Q: The target is a bacterial mRNA interferase: MMRRGDIHAVDLDPGRGSEANKRRPAIIVSNDAANATAARLGRGVLTVVPVTSNIDRVYPFQVLLPAAVTGLARDSKAQAEQVRSIAVERVGERLGVVPNAIMLEVADALRLHLGL

The starting binder is a nanobody, numbered sequentially along its chain: EVQLVESGGGLVQAGGSLRLSCVASGITYSIFSMAWYRQPPGNERDWVATIYTRATLYADSVKGRFTVSRDNAKNTLYLQMNSLEPEDTATYYCWDATENIWGQGTLVTVSS

Predicted structure:
């Protein structure tokens, strides 16, 4: 089941320039009604926030994701500035989950980056 | 230039308590995430806790025993460590994730 806050492997290729690319972890941030419909139909789009294990700098529009509380293999960060729509067919296996408390931080990061 | 300086480490008996401080200098903060990490002797650096805008999260191994707090007026992050165990022996580092700055660390030794 693909639910808001779940971390899935996602195919982000092709990307250009500074865009996140390759197959990597991403947080599902779209609402669960939409997620359930896309999953049931096997088509449509989800909205995701890519994740990287490069935590050398965590900007205000990014959120630290400790491995110990997410199930990721390494401490990572959510890159809200890389938020994107992706076809449901690109979503692979579930890798972990973002705790609700951290999902509030992800929402704030999206709000900050998007000027909302 | 931003610097982080940890203090408060030392030798303590198992079951005891210590309070670590991390003082930031050279910056004016608005909002950022800071974390405590620790490096046991001969091992890799382990995540201990992160203070976020709305919450503080802890590693399972320290949950209930350690508490993070912040005094923004003093630019100081605290780690209150209670019920210390020998396995808590490590050099403790604070980390400013926004600027990617680490302190030099403070050694905590817990004897049995």
């Amino acid at each position: 089941m693909m639910r808001r806050g779940d971390i899935h492997a996602v195919d982000l290729d092709p990307g250009r320039g500074s865009e996140a690319n390759k197959r990597r972890p991403a947080i599902i941030v779209s609402n669960d009604a939409a997620n359930a419909t896309a999953a049931r139909l096997g088509r449509g789009v989800l909205t995701v926030v890519p994740v990287t294990s490069n935590i050398d700098r965590v900007y205000p529009f990014q959120v630290l994701l400790p491995a110990a509380v997410t199930g990721l293999a390494r401490d990572s960060k959510a890159q809200a500035e890389q938020v994107r729509s992706i076809a449901v067919e690109r979503v692979g296996e579930r890798l972990g989950v973002v705790p609700n408390a951290i999902m509030l931080e992800v929402a704030d990061a999206l709000r900050l980056h998007l000027g909302l | 230039e931003v610097q982080l300086v940890e203090s408060g480490g030392g030798l303590v008996q198992a079951g005891g308590s210590l309070r670590l401080s991390c003082v930031a200098s050279g910056i004016t903060y608005s909002i950022f995430s800071m974390a405590w990490y620790r490096q046991p002797p001969g091992n890799e650096r382990d995540w201990v806790a992160t203070i976020y805008t709305r919450a503080t999260l802890y590693a399972d191994s320290v949950k209930g025993r350690f508490t993070v707090s912040r005094d923004n007026a003093k630019n100081t992050l605290y780690l209150q460590m209670n019920s210390l165990e020998p396995e808590d022996t490590a050099t403790y580092y604070c980390w400013d994730a926004t600027e990617n700055i680490w302190g030099q660390g403070t050694l905590v030794t817990v004897s049995s």

A: Every structure and effect on binding here comes from computation, not experiment.

Q: Is the binder variant Tyr52Ala/Leu57Ile an improvement over the start?

A: No, it is predicted to be on par, so the start remains the template, the design that further swaps build on. In CDR2, Ala52 keeps contact with target Glu105 but loses the tyrosine's packing against Val63, Leu64 and Ile102 and its hydrogen bond to the Leu64 backbone. Ile57 keeps target Ile102 but loses Val69 and Pro99. Binder Arg54 gains packing against target Asp108, yet the contacts hardly explain why these losses cost so little.

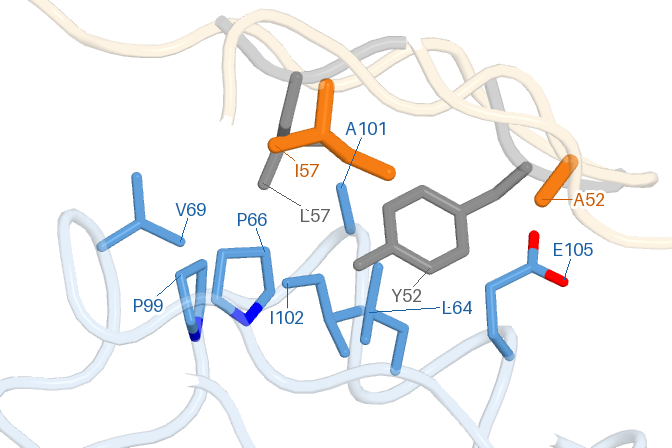
Tyr52Ala/Leu57Ile, with old side chains in gray, new ones in orange and target residues, including Leu64, Ile102 and Glu105, in blue. Each close-up shows one of several predicted models, with close polar atoms joined by dashes; some don't hold up in repeat predictions, and the text doesn't count them.

Q: What would you anticipate from Thr98Glu?

A: A predicted improvement, and this becomes the template. The CDR3 residue keeps its backbone hydrogen bond to target Arg57 and now also rests against Pro60. The longer reach may outweigh some packing lost by binder Tyr52 and Arg54.

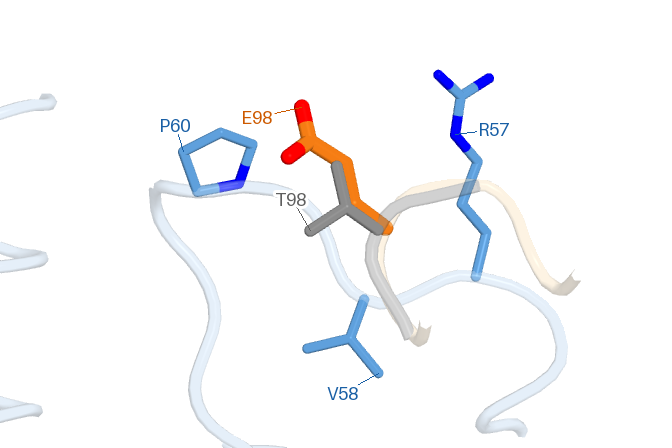
Thr98Glu beside target Arg57, Val58 and Pro60.

Q: Does Tyr52Gly/Glu98Leu/Glu99Arg leave binding intact?

A: No, it greatly impairs predicted binding. Gly52 loses the hold on target Leu64 and Ile102 and only grazes Glu105, which also loses its hydrogen bonds to binder Thr53. Leu98 trades target Arg57 and Pro60 for Tyr59, and Arg99 gives up the salt bridge to target Arg57. The blame could be shared.

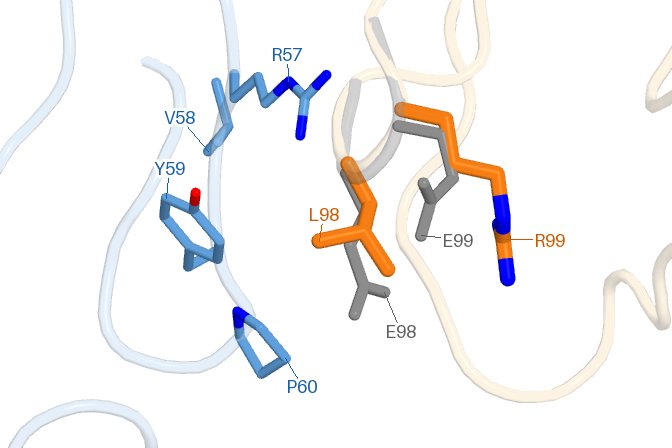
Glu98Leu/Glu99Arg beside target Arg57, Tyr59 and Pro60.

Q: Does Tyr52Asp weaken or strengthen the grip on the target?

A: It sharply weakens the predicted grip, leaving no reliable bound pose. A short, charged aspartate probably cannot cover target Ile102 or reach the Leu64 backbone as tyrosine does, and target Glu105 may repel it.

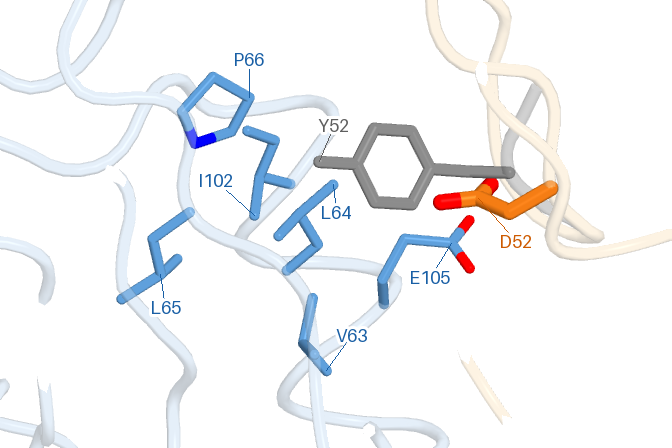
Tyr52Asp laid onto the template's pose, near target Leu64, Ile102 and Glu105.

Q: What happens to affinity with Tyr58Arg?

A: Predicted affinity falls. Either side chain at this CDR2 position only brushes target Val69, and binder Tyr52 and Arg54 actually gain packing, so the contacts do not explain the decline.

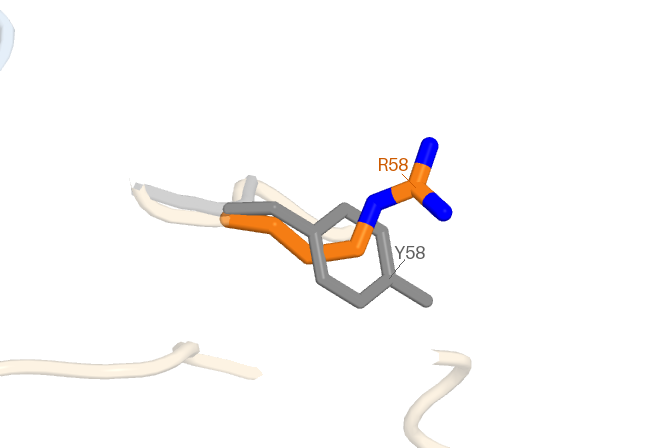
Tyr58Arg, with no target residue close enough to draw.

Q: Does Glu98Leu alone help or hurt?

A: It hurts predicted binding. The backbone bond to target Arg57 survives, but leucine lies against Tyr59 instead of Pro60. Despite added packing elsewhere, including binder Phe32 against target Pro60, binder Thr53 loses both hydrogen bonds to target Glu105, which may account for the cost.

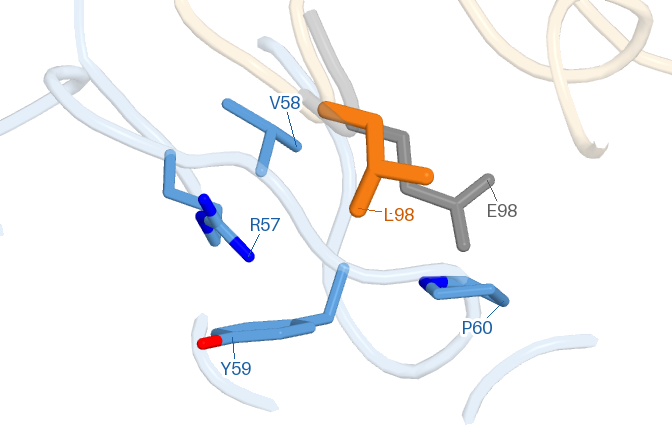
Glu98Leu beside target Arg57, Tyr59 and Pro60.

Q: Is Glu98Ser an improvement over the template?

A: No, it is a predicted step backward. Serine keeps the backbone bond to target Arg57 but loses Pro60, probably because it is too short. Binder Leu57 regains target Val69, apparently without making up the difference.

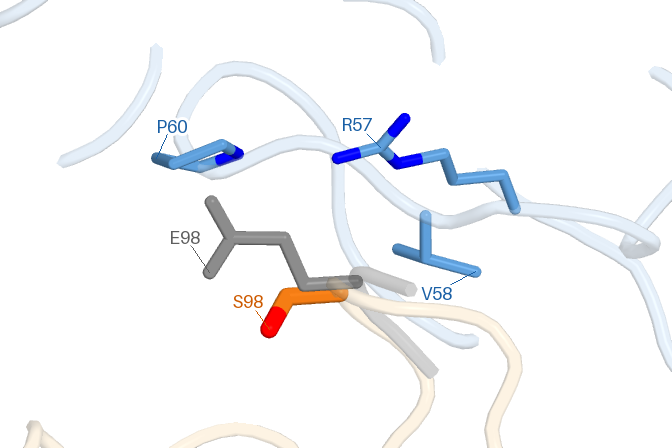
Glu98Ser beside target Arg57, Val58 and Pro60.

Q: What would you expect from Tyr52Gly/Glu99Arg?

A: A decline in predicted binding. Again position 52 loses target Leu64 and Ile102, binder Thr53 loses its bonds to target Glu105, and the salt bridge to target Arg57 disappears. The drop is smaller than with Glu98Leu included, consistent with that swap's cost alone.

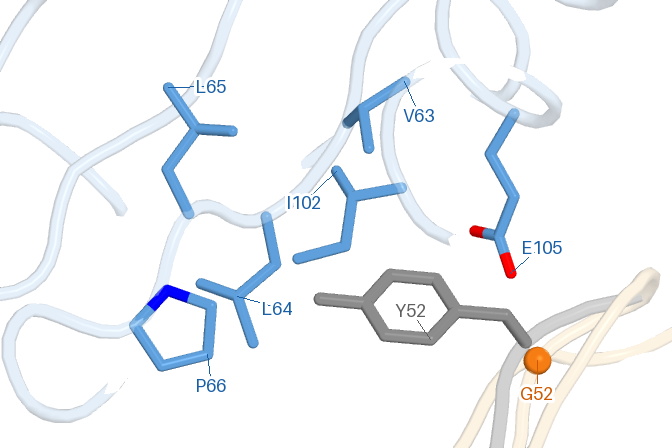
Tyr52Gly near target Leu64, Ile102 and Glu105.

Q: Does Ser30Asn/Leu57Ile leave binding intact?

A: Yes, and it improves predicted binding, so both swaps join the template. Ile57 touches target Val69 and Ile102, where leucine in the preceding template reaches only Ile102. Its different branching may suit this hydrophobic patch. Position 30, in CDR1, has no lasting target contact before or after, but neither swap is tested alone.

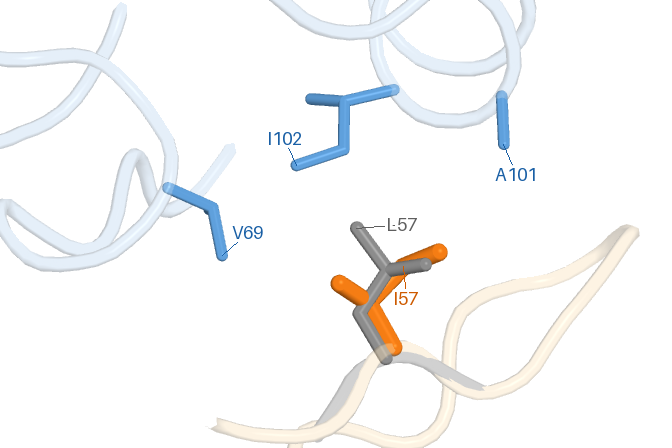
Leu57Ile beside target Val69, Ala101 and Ile102.

Q: Does Tyr52Ile/Glu98Met/Glu99Leu tighten or loosen the grip?

A: It greatly loosens the modelled grip, and no dependable pose emerges. The swaps remove the ring lying against target Val63, Ile102 and Glu105, along with both acidic side chains near target Arg57. Their separate costs are unclear.

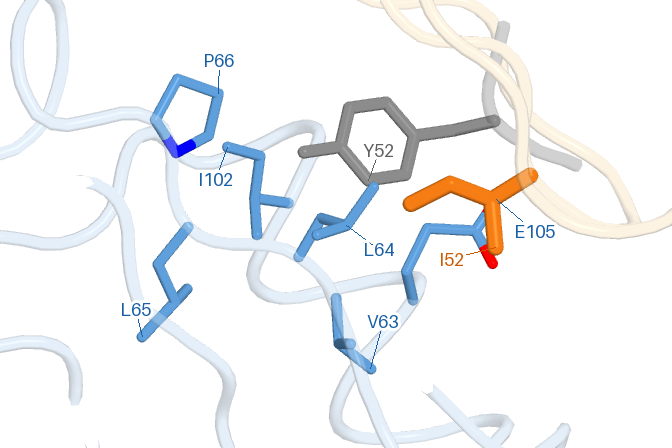
Tyr52Ile near target Val63, Leu64, Ile102 and Glu105.

Q: How does affinity respond to Ile31Asp/Thr50Gly/Glu99Arg?

A: Predicted affinity rises, and all three swaps enter the template. The contacts do not explain it. Position 31 in CDR1 has no persistent target contact either way, Gly50 in CDR2 loses threonine's packing against target Leu64, and Arg99 loses the salt bridge to target Arg57. Binder Arg54 also drops its backbone bond to target Glu105. The salt bridge, at least, appears dispensable here.

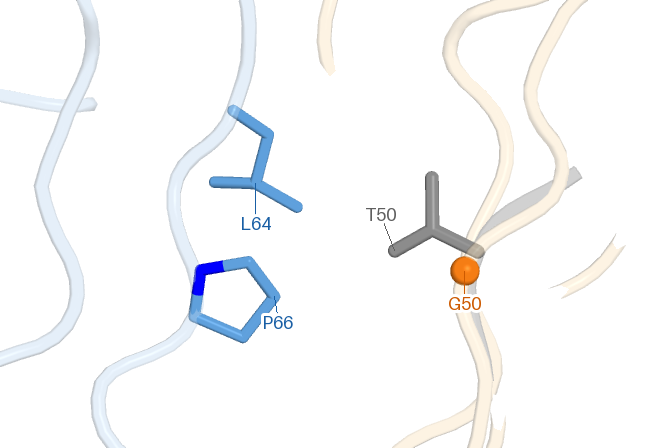
Thr50Gly near target Leu64 and Pro66.

Q: Does Asn30Ser/Ile57Val/Glu98Thr improve on that template?

A: No, it is predicted to be level, and the template stays. Ser30 makes no lasting contact, and Val57 still touches target Val69 and Ile102. Thr98 keeps the bond to target Arg57 and loses Pro60, but adds a hydrogen bond to the Val58 backbone that may compensate.

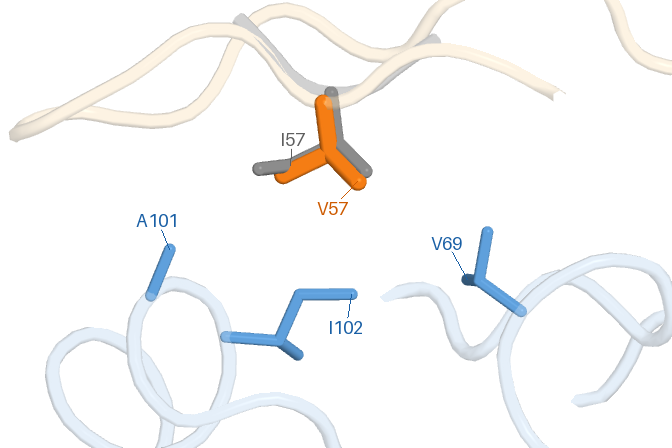
Ile57Val beside target Val69, Ala101 and Ile102.

Q: What outcome would you anticipate for Tyr52Asn/Ala55Thr/Ile57Leu?

A: A steep predicted decline, with no trustworthy pose. Asparagine can form hydrogen bonds but probably lacks tyrosine's reach to target Leu64. Thr55 adds bulk near target Ala101 and Leu57 undoes an earlier swap, so either could contribute.

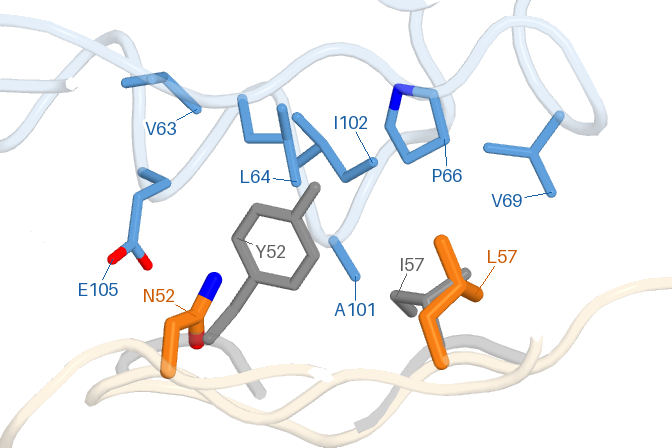
Tyr52Asn/Ile57Leu laid onto the template's pose, near target Leu64, Val69, Ile102 and Glu105.

Q: Is binding preserved with Tyr52Phe/Trp95Phe?

A: No, predicted binding is badly impaired. Phe52 keeps the packing against target Val63, Ile102 and Glu105 but has no hydroxyl to bond with the Leu64 backbone. In CDR3, Trp95 lies against target Ile55 and Leu64, whereas the smaller Phe95 only skims Ile55. Keeping both positions aromatic is apparently not enough, though either loss could dominate.

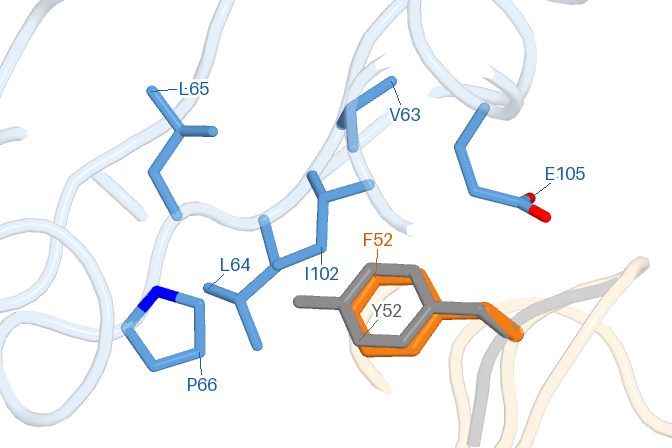
Tyr52Phe beside target Val63, Leu64, Ile102 and Glu105.

Q: Does Ala55Arg weaken or strengthen the hold?

A: It weakens the predicted hold. In CDR2, arginine presses against target Ala101, which alanine scarcely reaches, and binder Arg54 regains its backbone bond to target Glu105. However, binder Ile57 loses target Val69, suggesting that the extra bulk shifts the loop.

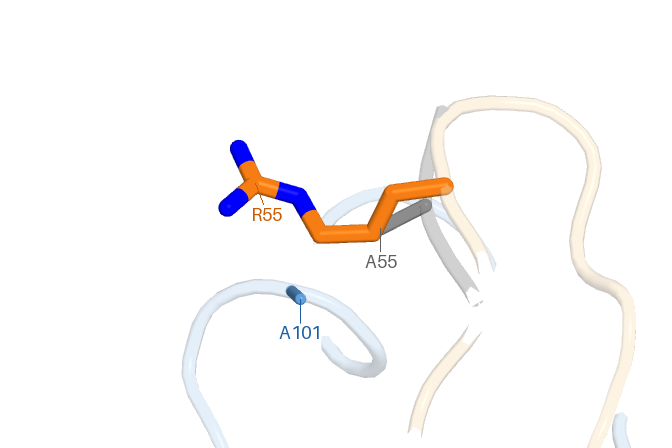
Ala55Arg beside target Ala101.

Q: What happens to affinity when Thr53Arg is introduced?

A: Predicted affinity holds steady, and the template keeps threonine. Arginine retains this CDR2 position's backbone bond to target Glu105 but exchanges the side-chain bond for a salt bridge to target Asp108. Binder Arg54 also regains its backbone bond to Glu105. The gains and loss may roughly cancel.

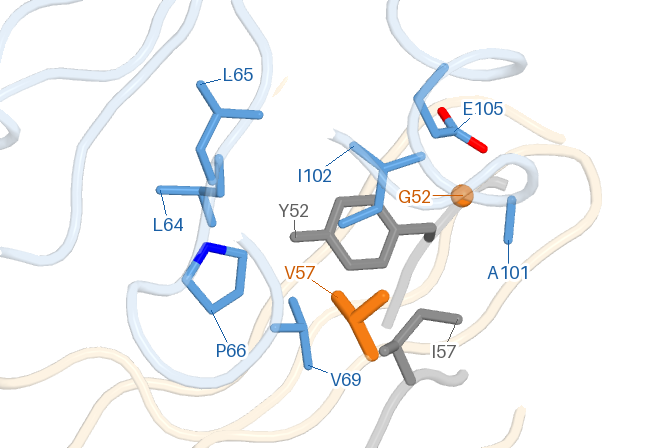
Tyr52Gly/Ile57Val laid onto the template's pose, near target Leu64, Val69, Ile102 and Glu105.

Q: That passes over Tyr52Gly/Ile57Val, which comes just before Thr53Arg. Does it help or hurt?

A: It severely hurts predicted binding, with no convincing pose. Val57 keeps target Val69 and Ile102 in an earlier variant, so removing the Tyr52 ring and hydroxyl is the likelier cause. Unlike Thr53Arg, this offers no new side chain to replace what is lost.

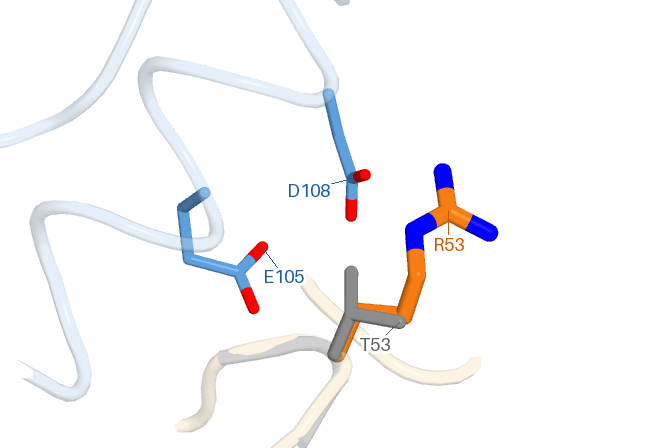
Thr53Arg beside target Glu105 and Asp108.

Q: Is Tyr58Met/Asn100Asp an improvement over the template?

A: No, it is a predicted setback. Met58, like tyrosine, only grazes target Val69. In CDR3, Asn100 donates a hydrogen bond to the backbone of target Asp56. Aspartate keeps the packing but loses that bond and brings two negative charges together. This is a plausible cause, though position 58 may also contribute.

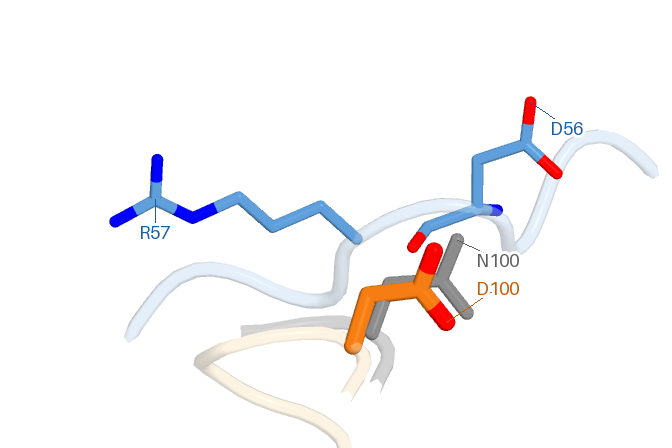
Asn100Asp beside target Asp56 and Arg57.

Q: What would you expect of Tyr52Met/Arg54Trp/Asn100His?

A: A large decline in predicted binding, without a reliable pose. Met52 lacks the ring and hydroxyl, Trp54 cannot form arginine's salt bridge to target Asp108, and His100 may disturb the bond to target Asp56. Their effects cannot be separated.

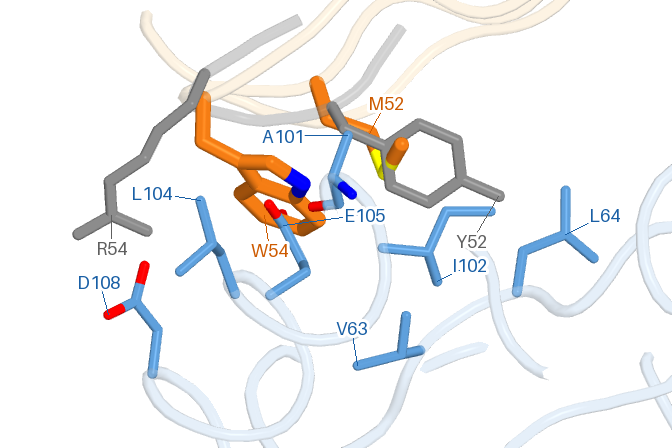
Tyr52Met/Arg54Trp laid onto the template's pose, near target Leu64, Ile102, Glu105 and Asp108.

Q: Which design is best overall?

A: The one carrying Ser30Asn/Ile31Asp/Thr50Gly/Leu57Ile/Thr98Glu/Glu99Arg, predicted to bind far better than the start through a confidently modelled interface: EVQLVESGGGLVQAGGSLRLSCVASGITYNDFSMAWYRQPPGNERDWVAGIYTRATIYADSVKGRFTVSRDNAKNTLYLQMNSLEPEDTATYYCWDAERNIWGQGTLVTVSS

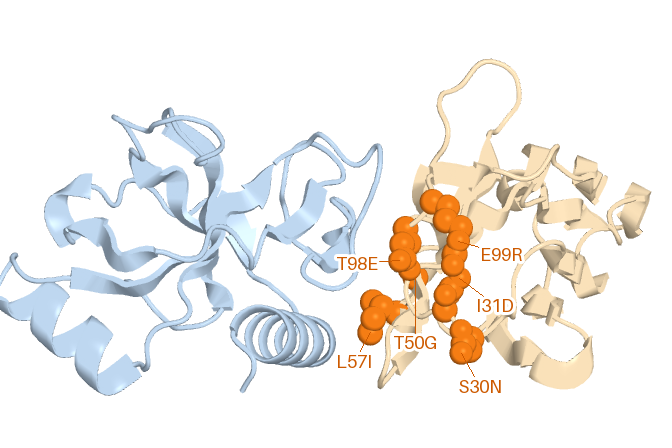
The final complex, with the target in pale blue, the binder in pale orange and side chains that differ from the start as orange spheres.

Q: What does this target want from a binder?

A: In CDR2, the predictions favor tyrosine at 52, with its ring against target Val63, Ile102 and Glu105 and its hydroxyl bonded to the Leu64 backbone. Every variant replacing it fares worse except Tyr52Ala/Leu57Ile, which remains unexplained. They also favor threonine or arginine at 53 and arginine at 54, facing the target's acidic Glu105 and Asp108, and a branched hydrophobic residue such as isoleucine at 57, against target Val69 and Ile102.

In CDR3, they favor bulky Trp95 against target Ile55 and Leu64, glutamate over leucine or serine at 98 beside target Pro60, and a neutral hydrogen-bond donor, Asn100, at target Asp56. Binder Tyr37, Trp47 and Ala97 also carry the interface but are never varied.

The predictions argue against arginine at binder positions 55 and 58 and, less certainly because the swaps come in combination, against a smaller ring at 95 or a negative charge at 100.